User: The target is the molybdopterin synthase sulfur carrier subunit from Bacteria candidate phyla.

Target sequence: MNVNVYIPTPFRRATNNKDVVSLDAPDVRGLLDGLEARFEGLRGLVRNEQGEVHHHVNIYVNSEAIESLAGLATSLKDGDEVSIIPALAGGGPALAGGGTPSTRN

Starting antibody Fv, with each chain numbered sequentially: VH: EVQLQQSGPELVRPGASMKISCKASGYRFKNYYMNWVKQSHGKNLEWIGLILPIGGETSYNQKFKGKATLTVDKSSSTAYMELLSLTSEDSAVYYCARMDTNDYFTYEIDYWGQGTTLTVSS VL: QAVVTQESALTTSPGETVTLTCRSSTGAVTTGNYANWVQEKPDHLFTGLIGGTSNRNPGVPARFSGSLIGDKAALTITGAQTEDEAIYFCALWYSIRWVFGGGTKLTVL

The two are predicted to dock like this:
């Protein structure tokens, strides 16, 4: 299934400054696998080493958050639009490592 | 070129409702947060809230919950703010402002609309 | 409620270096507050200068820089120009909301 993927500004260095990338994938997991294979600089930006999407990253399929669908198993079809969008994060007092979002317990 | 074009100035009666528009161009509207900001007489800025157009997610300043409602029309790339039960304290200039992320999700309010003047008078 | 405090007014001269500060009532400003600096010129012309503490927005002159200095966020103008006469607001992010400072009126004489 050929889909267009929106790449948010902070990740565009890894995609040769492209804001949209086209790939074939059967589902969201396969799409992320394909993106990371094509653009090695994306590794670790969307998902952690366990293959889970970071809390500070949201993924939408045709304007629906994947949490409202089947998550990474969400099926894709030709012409689907997938958007990778930074989530809002909290600010606060100084933390080890600087301005990243606070980690939940 | 990113542009945010707001609706024109409004004169309304107390108790009315009013919707201000912010038409975006020059970027992928649905993929960037849109903030709304109130500037009262004497230059003070107050953040009202924000919306992410793609999913419709909002966050509001608690002061403006029940006063302001943020919506979008993705097909026209237009953000809206509706103000309810207007009083003279709502007389101000209102701005939409785009927010981008940069390097590791740092938030950047980069482009502002020209402002919409609202006057609430009897 | 968090309060964000700025100098009410500062005066500088063309070619001088001036630093505007942004203080948080909740404690030291950190990178997690994503400090933003916004310029207001006459006729309600707002321009975002700096976000994420130090990230200069595209097209913003290199004389504008952002940093943390002590407990505060700071905007430094190195070699101020007469066109820099404006009101400068900072905004700090607190969890799910922005709080704006009261603005600093910069006069360049």
């Amino acid at each position: 299934m050929n889909v267009n993927v929106y790449i948010p500004t902070p990740f565009r260095r890894a995609t040769n400054n492209k804001d949209v990338v086209s790939l074939d994938a059967p589902d969201v997991r396969g799409l992320l696998d394909g993106l990371e294979a094509r653009f090695e600089g994306l590794r670790g930006l969307v998902r952690n080493e366990q293959g889970e999407v970071h809390h500070h990253v949201n993924i939408y399929v045709n304007s629906e958050a994947i949490e409202s669908l089947a998550g990474l198993a969400t099926s894709l079809k030709d012409g689907d639009e997938v958007s990778i969008i930074p989530a809002l994060a909290g600010g606060g007092p100084a933390l080890a490592g600087g301005g990243t979002p606070s980690t939940r317990n | 070129e990113v542009q945010l074009q707001q609706s024109g100035p409004e004169l309304v009666r107390p108790g009315a409702s009013m919707k201000i528009s912010c038409k975006a161009s020059g970027y992928r509207f649905k993929n960037y947060y849109m903030n709304w900001v109130k500037q009262s007489h004497g230059k003070n800025l107050e953040w009202i809230g924000l919306i992410l157009p793609i999913g419709g997610e909002t966050s509001y300043n608690q002061k403006f919950k029940g006063k302001a409602t943020l919506t979008v029309d993705k097909s026209s790339s237009t953000a809206y703010m509706e103000l309810l039960s207007l009083t003279s304290e709502d007389s101000a200039v209102y701005y939409c402002a785009r927010m981008d992320t940069n390097d590791y999700f740092t938030y950047e309010i980069d482009y502002w609309g020209q402002g919409t003047t609202l006057t609430v008078s009897s | 409620q968090a309060v964000v405090t700025q100098e009410s007014a500062l005066t500088t001269s063309p070619g001088e270096t001036v630093t505007l500060t942004c203080r948080s009532s909740t404690g030291a400003v950190t990178t997690g507050n994503y400090a933003n600096w916004v310029q207001e010129k006459p006729d309600h012309l707002f321009t975002g200068l700096i976000g994420g503490t130090s990230n200069r927005n595209p097209g913003v002159p290199a004389r504008f820089s952002g940093s943390l200095i002590g407990d505060k966020a700071a905007l430094t103008i190195t070699g101020a120009q007469t066109e820099d006469e404006a009101i400068y607001f900072c905004a700090l992010w607190y969890s799910i909301r922005w709080v704006f400072g009261g603005g600093t009126k910069l006069t360049v004489l």

All structures and binding effects here are predictions, not measurements, and may be mistaken.

What does heavy-chain Y33I + light-chain Y94S do?

Model: The modelled interface deteriorates. Heavy-chain Tyr33, in CDR-H1, hydrogen-bonds to the backbone of target Pro86 and Leu88 and rests against Leu88. Isoleucine keeps the packing but has no hydroxyl for those bonds, and the pose shifts. Light-chain position 94 makes no steady contact either way, so losing Tyr33 is the likelier cause, though this variant cannot separate the two.

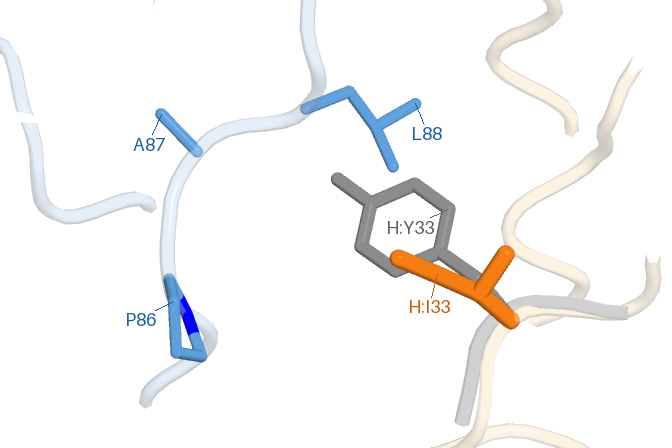
Heavy-chain Y33I near target Pro86 and Leu88, with the old side chain gray, the new one orange and target residues blue. Only one of the repeated predictions is pictured each time, with dashes for its possible hydrogen bonds; only those that persist from model to model count as bonds in the text.

User: What about light-chain I96P?

Model: Predicted binding is about the same. Neither residue at this CDR-L3 position steadily touches the target, although the pose moves and heavy-chain Phe105 loses target His56. The starting design remains the template, the best so far and the base for the next variant.

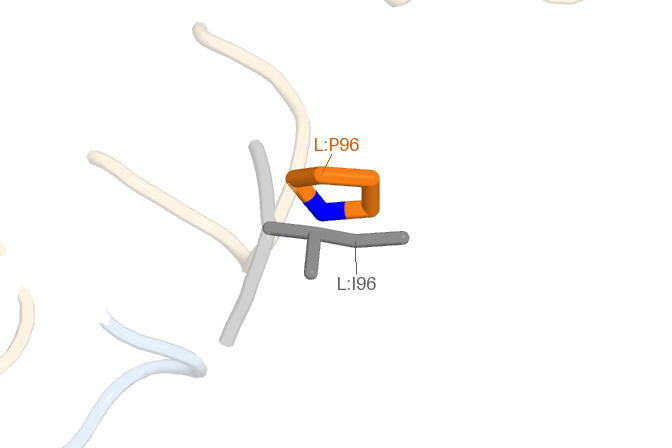
Light-chain I96P, with no target residue close enough to draw.

User: And heavy-chain F105L?

Model: It is predicted to weaken binding. In CDR-H3, Phe105 lies against target Pro10, Phe11, His56 and Pro86, whereas leucine holds none of them and the pose shifts. This patch of ring-shaped side chains seems to need more than hydrophobicity, probably a broad, flat partner.

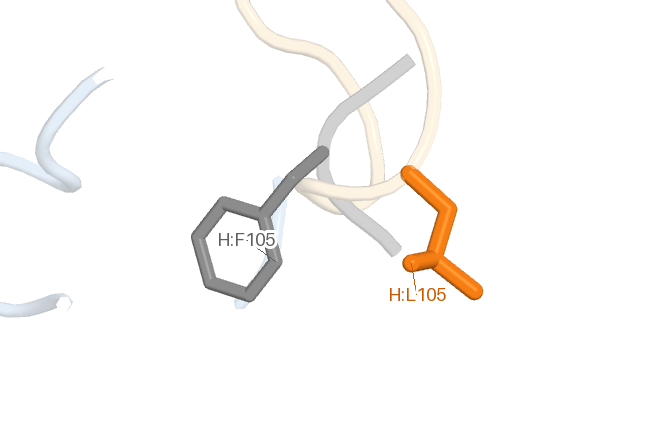
Heavy-chain F105L, with the old binder laid onto the new pose and no target residue near enough to draw.

User: How does heavy-chain G55L fare?

Model: It brings a large predicted loss. Gly55 in CDR-H2 only grazes target Tyr60 and Ser63, and with leucine no reliable binding pose emerges. There may be no room for a side chain, or the loop may need a backbone shape that glycine adopts easily.

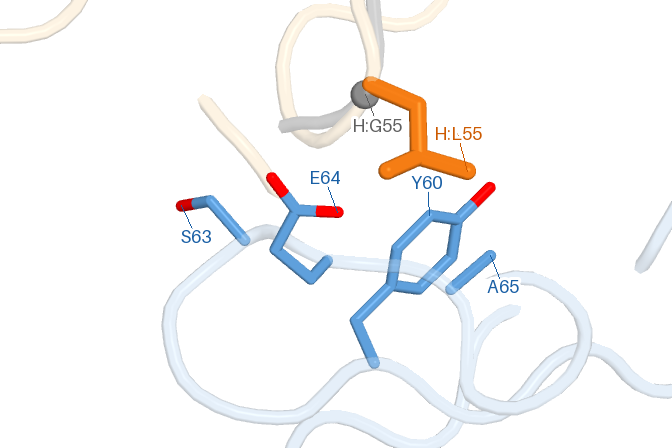
Heavy-chain G55L, laid onto the earlier design's pose, near target Tyr60 and Ser63.

User: What happens with heavy-chain S59N?

Model: The prediction hardly changes. Neither small polar residue makes a lasting target contact from this CDR-H2 position. The pose shifts and heavy-chain Tyr33 loses its hydrogen bond to target Leu88, apparently at little cost. The template stays.

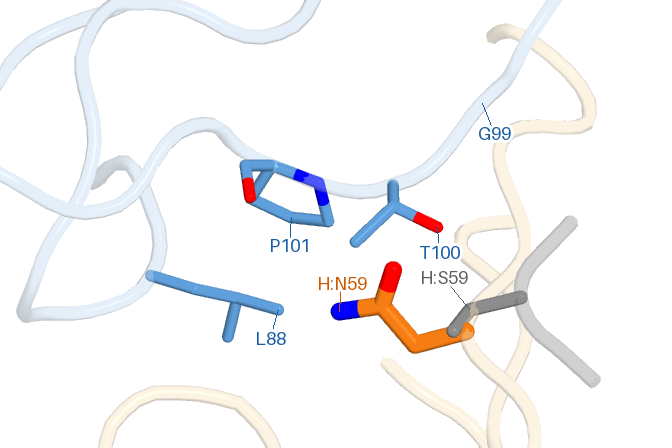
Heavy-chain S59N near target Leu88, Gly99, Thr100 and Pro101.

User: What does heavy-chain N31P do?

Model: The modelled interface improves, and this becomes the template. Asn31 in CDR-H1 touches target Tyr6 and Ile85, while proline keeps only Tyr6. As the pose adjusts, heavy-chain Arg28 adds packing against target Asp19, its salt-bridge partner, but heavy-chain Tyr33 loses its bond to target Leu88 and heavy-chain Ile54 leaves target Ser63. These contacts do not clearly explain the gain; proline may steady the loop.

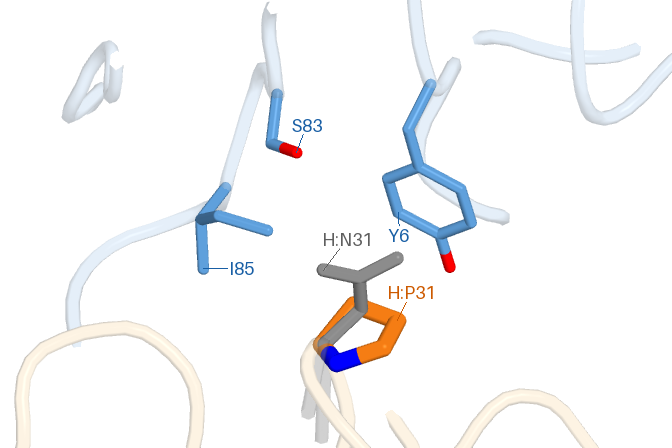
Heavy-chain N31P beside target Tyr6, Ser83 and Ile85.

User: And heavy-chain Y33D + D100S?

Model: The pair is predicted to weaken binding greatly. Asp33 retains neither tyrosine's hydrogen bond to target Pro86 nor its packing on Leu88, and a short, charged side chain is a poor match for that leucine. In CDR-H3, Ser100 drops the hydrogen bond that Asp100 makes to target Thr9. Either substitution, or both, could be responsible.

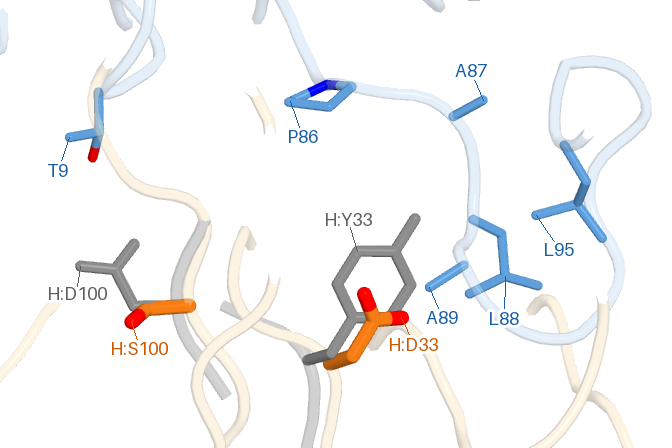
Heavy-chain Y33D + D100S near target Thr9, Pro86 and Leu88.

User: What about heavy-chain Y33F + Y107D?

Model: The modelled interface deteriorates sharply. Phe33 lacks the hydroxyl that bonds to target Pro86, and it trades target Leu88 for Leu95. In CDR-H3, Asp107 still touches Leu88, as the tyrosine does. In the shifted pose, heavy-chain Leu52 also loses target Tyr60 and Ile85. The missing hydroxyl may matter, but its effect is not isolated.

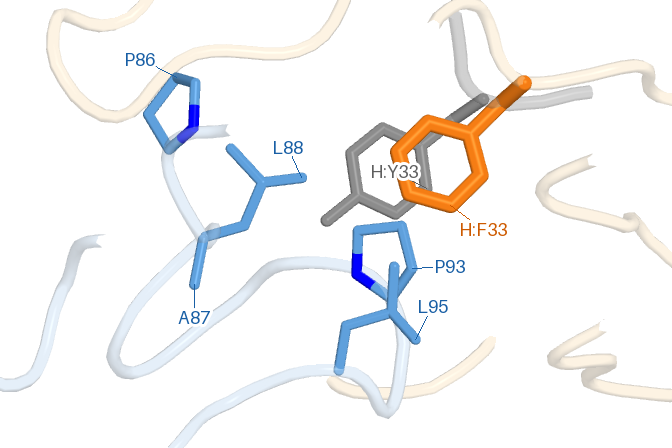
Heavy-chain Y33F near target Pro86, Leu88 and Leu95.

User: How does heavy-chain T101I + Y104S fare?

Model: This is a predicted gain, and both CDR-H3 substitutions enter the template. Thr101 touches target Pro10, whereas Ile101 settles against Pro86 and Leu88, nonpolar partners suited to its hydrocarbon side chain. Tyr104 only brushes target Arg104, and serine makes no steady contact. Heavy-chain Tyr33 and Glu57 also pick up target Pro93 as the pose moves. Isoleucine is a plausible contributor, but the credit belongs to the pair.

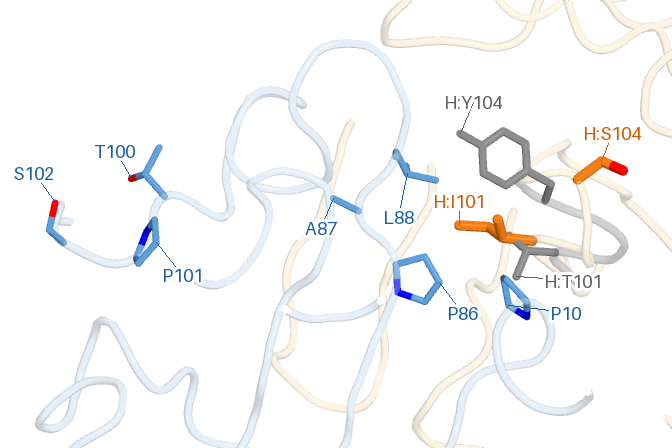
Heavy-chain T101I + Y104S near target Pro10, Pro86 and Leu88.

User: What happens with heavy-chain K30T + P31N?

Model: Binding is predicted to weaken. Neutral Thr30 gives up the salt bridge between Lys30 and target Glu81. Asn31 regains target Ile85, but heavy-chain Arg28 loses its salt bridge to target Asp19 and its packing on Val20. The lost charge pairs probably matter, though undoing the earlier proline substitution may also contribute.

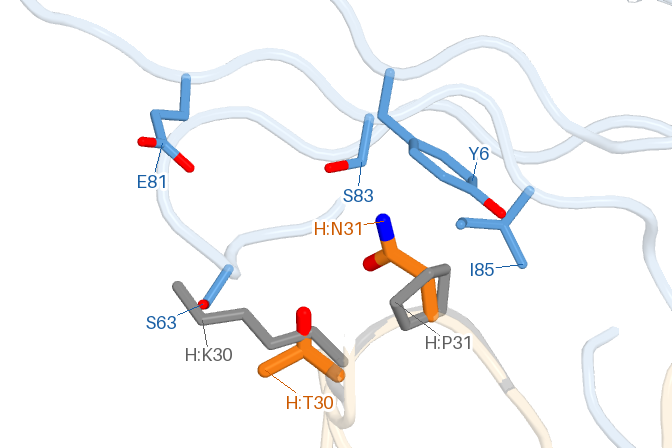
Heavy-chain K30T + P31N near target Tyr6, Glu81 and Ile85.

User: And heavy-chain I101G + F105Y?

Model: A large predicted loss follows. Gly101 has no side chain to cover target Pro86 and scarcely reaches Leu88. Tyr105, though aromatic, keeps none of phenylalanine's contacts. Heavy-chain Tyr33 loses its bond to target Pro86, and heavy-chain Asp103 its salt bridge to target Arg13. The added hydroxyl may fit poorly, or glycine may loosen the whole loop.

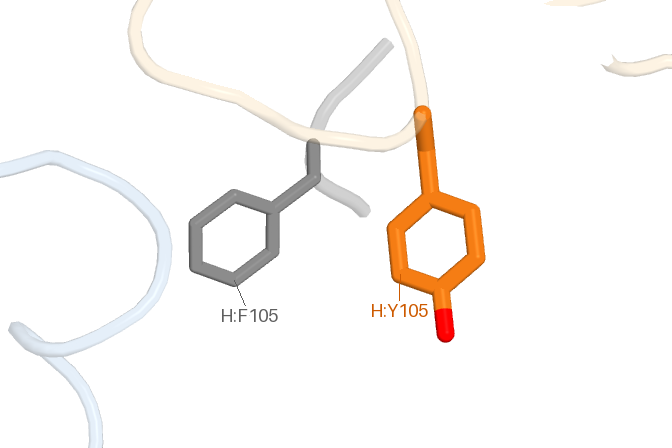
Heavy-chain F105Y, with the old binder laid onto the new pose and no target residue near enough to draw.

User: What does heavy-chain Y107E do?

Model: It is predicted to strengthen binding, giving a new template. Glutamate gives up tyrosine's packing on target Leu88, keeps the hydrogen bond to the Ala89 backbone, and adds a salt bridge to Arg104 in the target's tail. Heavy-chain Tyr32 gains a hydrogen bond to target Arg12, and heavy-chain Glu57 gains target Thr100 and Pro101, while some packing elsewhere fades. Charge and reach together probably help: the shorter aspartate shows no such bridge earlier, although that variant also carries Y33F.

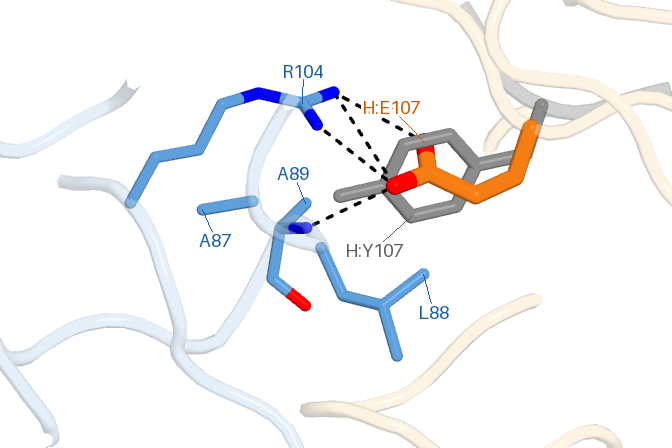
Heavy-chain Y107E near target Leu88, Ala89 and Arg104.

User: What about heavy-chain I101Q?

Model: The modelled interface deteriorates. In this template Ile101 rests on target Pro86, and glutamine touches both Pro86 and Pro10. However, heavy-chain Tyr33 loses its bond to Pro86, and heavy-chain Glu57 loses target Gly99 and Thr100. A longer, polar side chain may unsettle the surrounding fit.

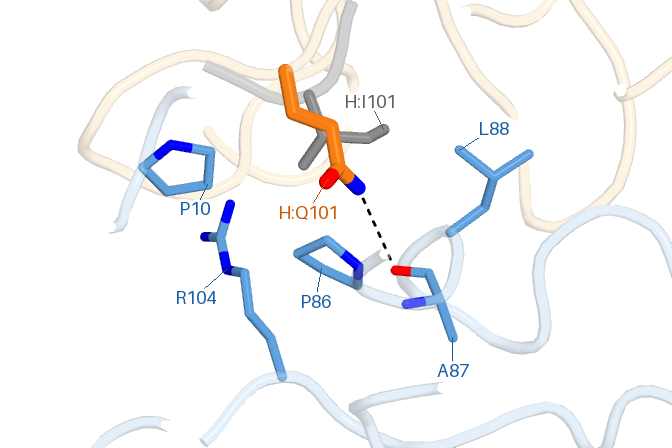
Heavy-chain I101Q beside target Pro10, Pro86 and Leu88.

User: How does heavy-chain Y33V + F105I fare?

Model: The predicted loss is large. Val33 cannot bond to target Pro86 and only skims Leu88. Ile105 loses phenylalanine's whole patch, which now includes packing and a backbone hydrogen bond with target Arg104. The pose shifts too. Both smaller side chains seem unable to span the surfaces the rings cover, though their separate costs are unknown.

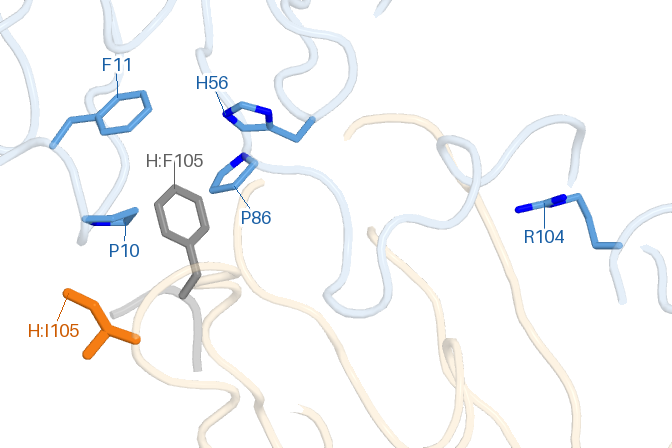
Heavy-chain F105I near target Pro10, Phe11, His56, Pro86 and Arg104.

User: And heavy-chain I101W?

Model: Tryptophan is predicted to weaken binding. It reaches beyond isoleucine's partner, target Pro86, to Pro10, Ala87 and Leu88. Yet heavy-chain Tyr33 again loses its bond to Pro86, and heavy-chain Glu57 loses target Gly99 and Pro101. Extra contact at one position can apparently come at the expense of others.

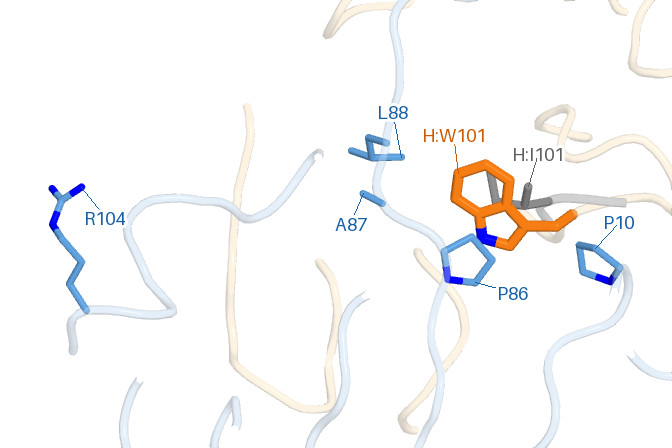
Heavy-chain I101W beside target Pro10, Pro86, Ala87 and Leu88.

User: What happens with light-chain S95T?

Model: The modelled interface is essentially unchanged, so the template stands. Ser95 in CDR-L3 lightly touches target Ala89 and Gly90. Threonine, with its extra methyl group, packs against Gly90, but this seems to add little.

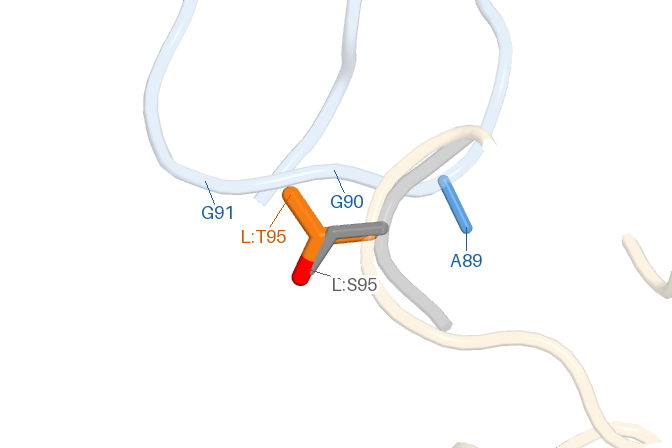
Light-chain S95T near target Ala89, Gly90 and Gly91.

User: What does heavy-chain I101L do?

Model: It gives a predicted loss. Leucine keeps target Pro86 and adds Pro10, but heavy-chain Glu57 loses target Gly99 and Thr100, and heavy-chain Arg28 loses its packing on target Asp19. Since leucine matches isoleucine in size and hydrophobicity, shape probably matters. Isoleucine branches next to the backbone, unlike leucine, glutamine or tryptophan, and may hold the loop in a better position.

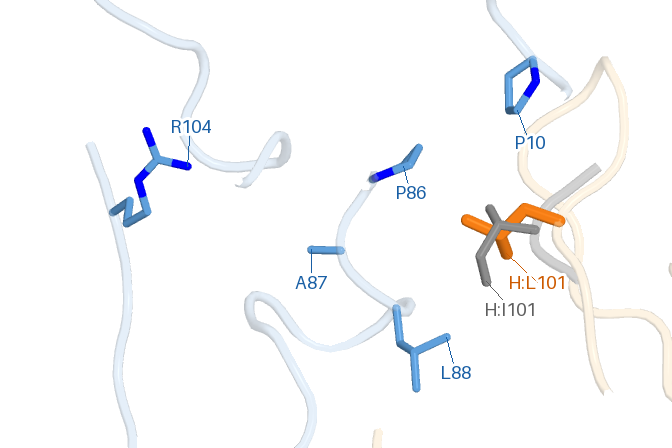
Heavy-chain I101L beside target Pro10, Pro86 and Leu88.

User: Which design is best overall, and what does this target want from a binder?

Model: The best carries heavy-chain N31P + T101I + Y104S + Y107E, a large predicted gain over the start.

Final sequence: VH: EVQLQQSGPELVRPGASMKISCKASGYRFKPYYMNWVKQSHGKNLEWIGLILPIGGETSYNQKFKGKATLTVDKSSSTAYMELLSLTSEDSAVYYCARMDINDSFTEEIDYWGQGTTLTVSS VL: QAVVTQESALTTSPGETVTLTCRSSTGAVTTGNYANWVQEKPDHLFTGLIGGTSNRNPGVPARFSGSLIGDKAALTITGAQTEDEAIYFCALWYSIRWVFGGGTKLTVL

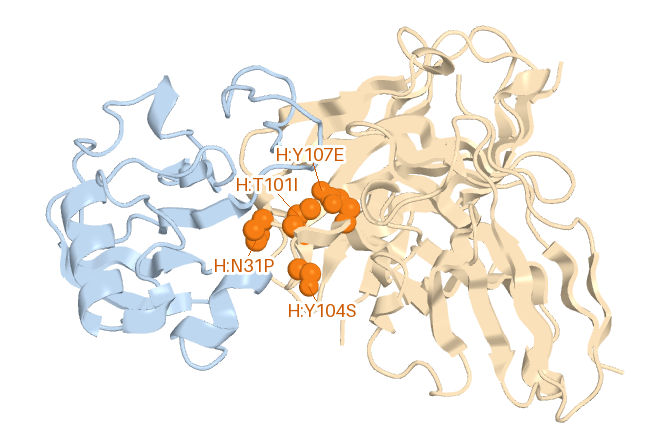
The whole final complex, with the target pale blue, the binder pale orange and side chains that differ from the start as orange spheres.

The predictions favor a close-fitting, mostly nonpolar core. Heavy-chain Tyr33 supplies a ring against target Leu88 and a hydroxyl for the Pro86 backbone. Heavy-chain Phe105 covers target Pro10, Phe11, His56 and Pro86, and heavy-chain Ile101 adds compact, branched packing on Pro86.

Around that core, they favor complementary charges: heavy-chain Arg28, Lys30, Asp103 and Glu107 pair with target Asp19, Glu81, Arg13 and Arg104, respectively. Heavy-chain Asp100 bonds to target Thr9, and heavy-chain Glu57 engages target Tyr60 and the tail, though among these polar positions only 107 is tested alone. Proline is favored at heavy-chain 31 and glycine at 55, while the substitutions at heavy-chain 59 and light-chain 95 and 96 make little difference.

The predictions argue against replacing heavy-chain Tyr33 or Phe105, adding bulk at heavy-chain 55, or exchanging heavy-chain Ile101 for a side chain that touches more of the target but disturbs the fit elsewhere.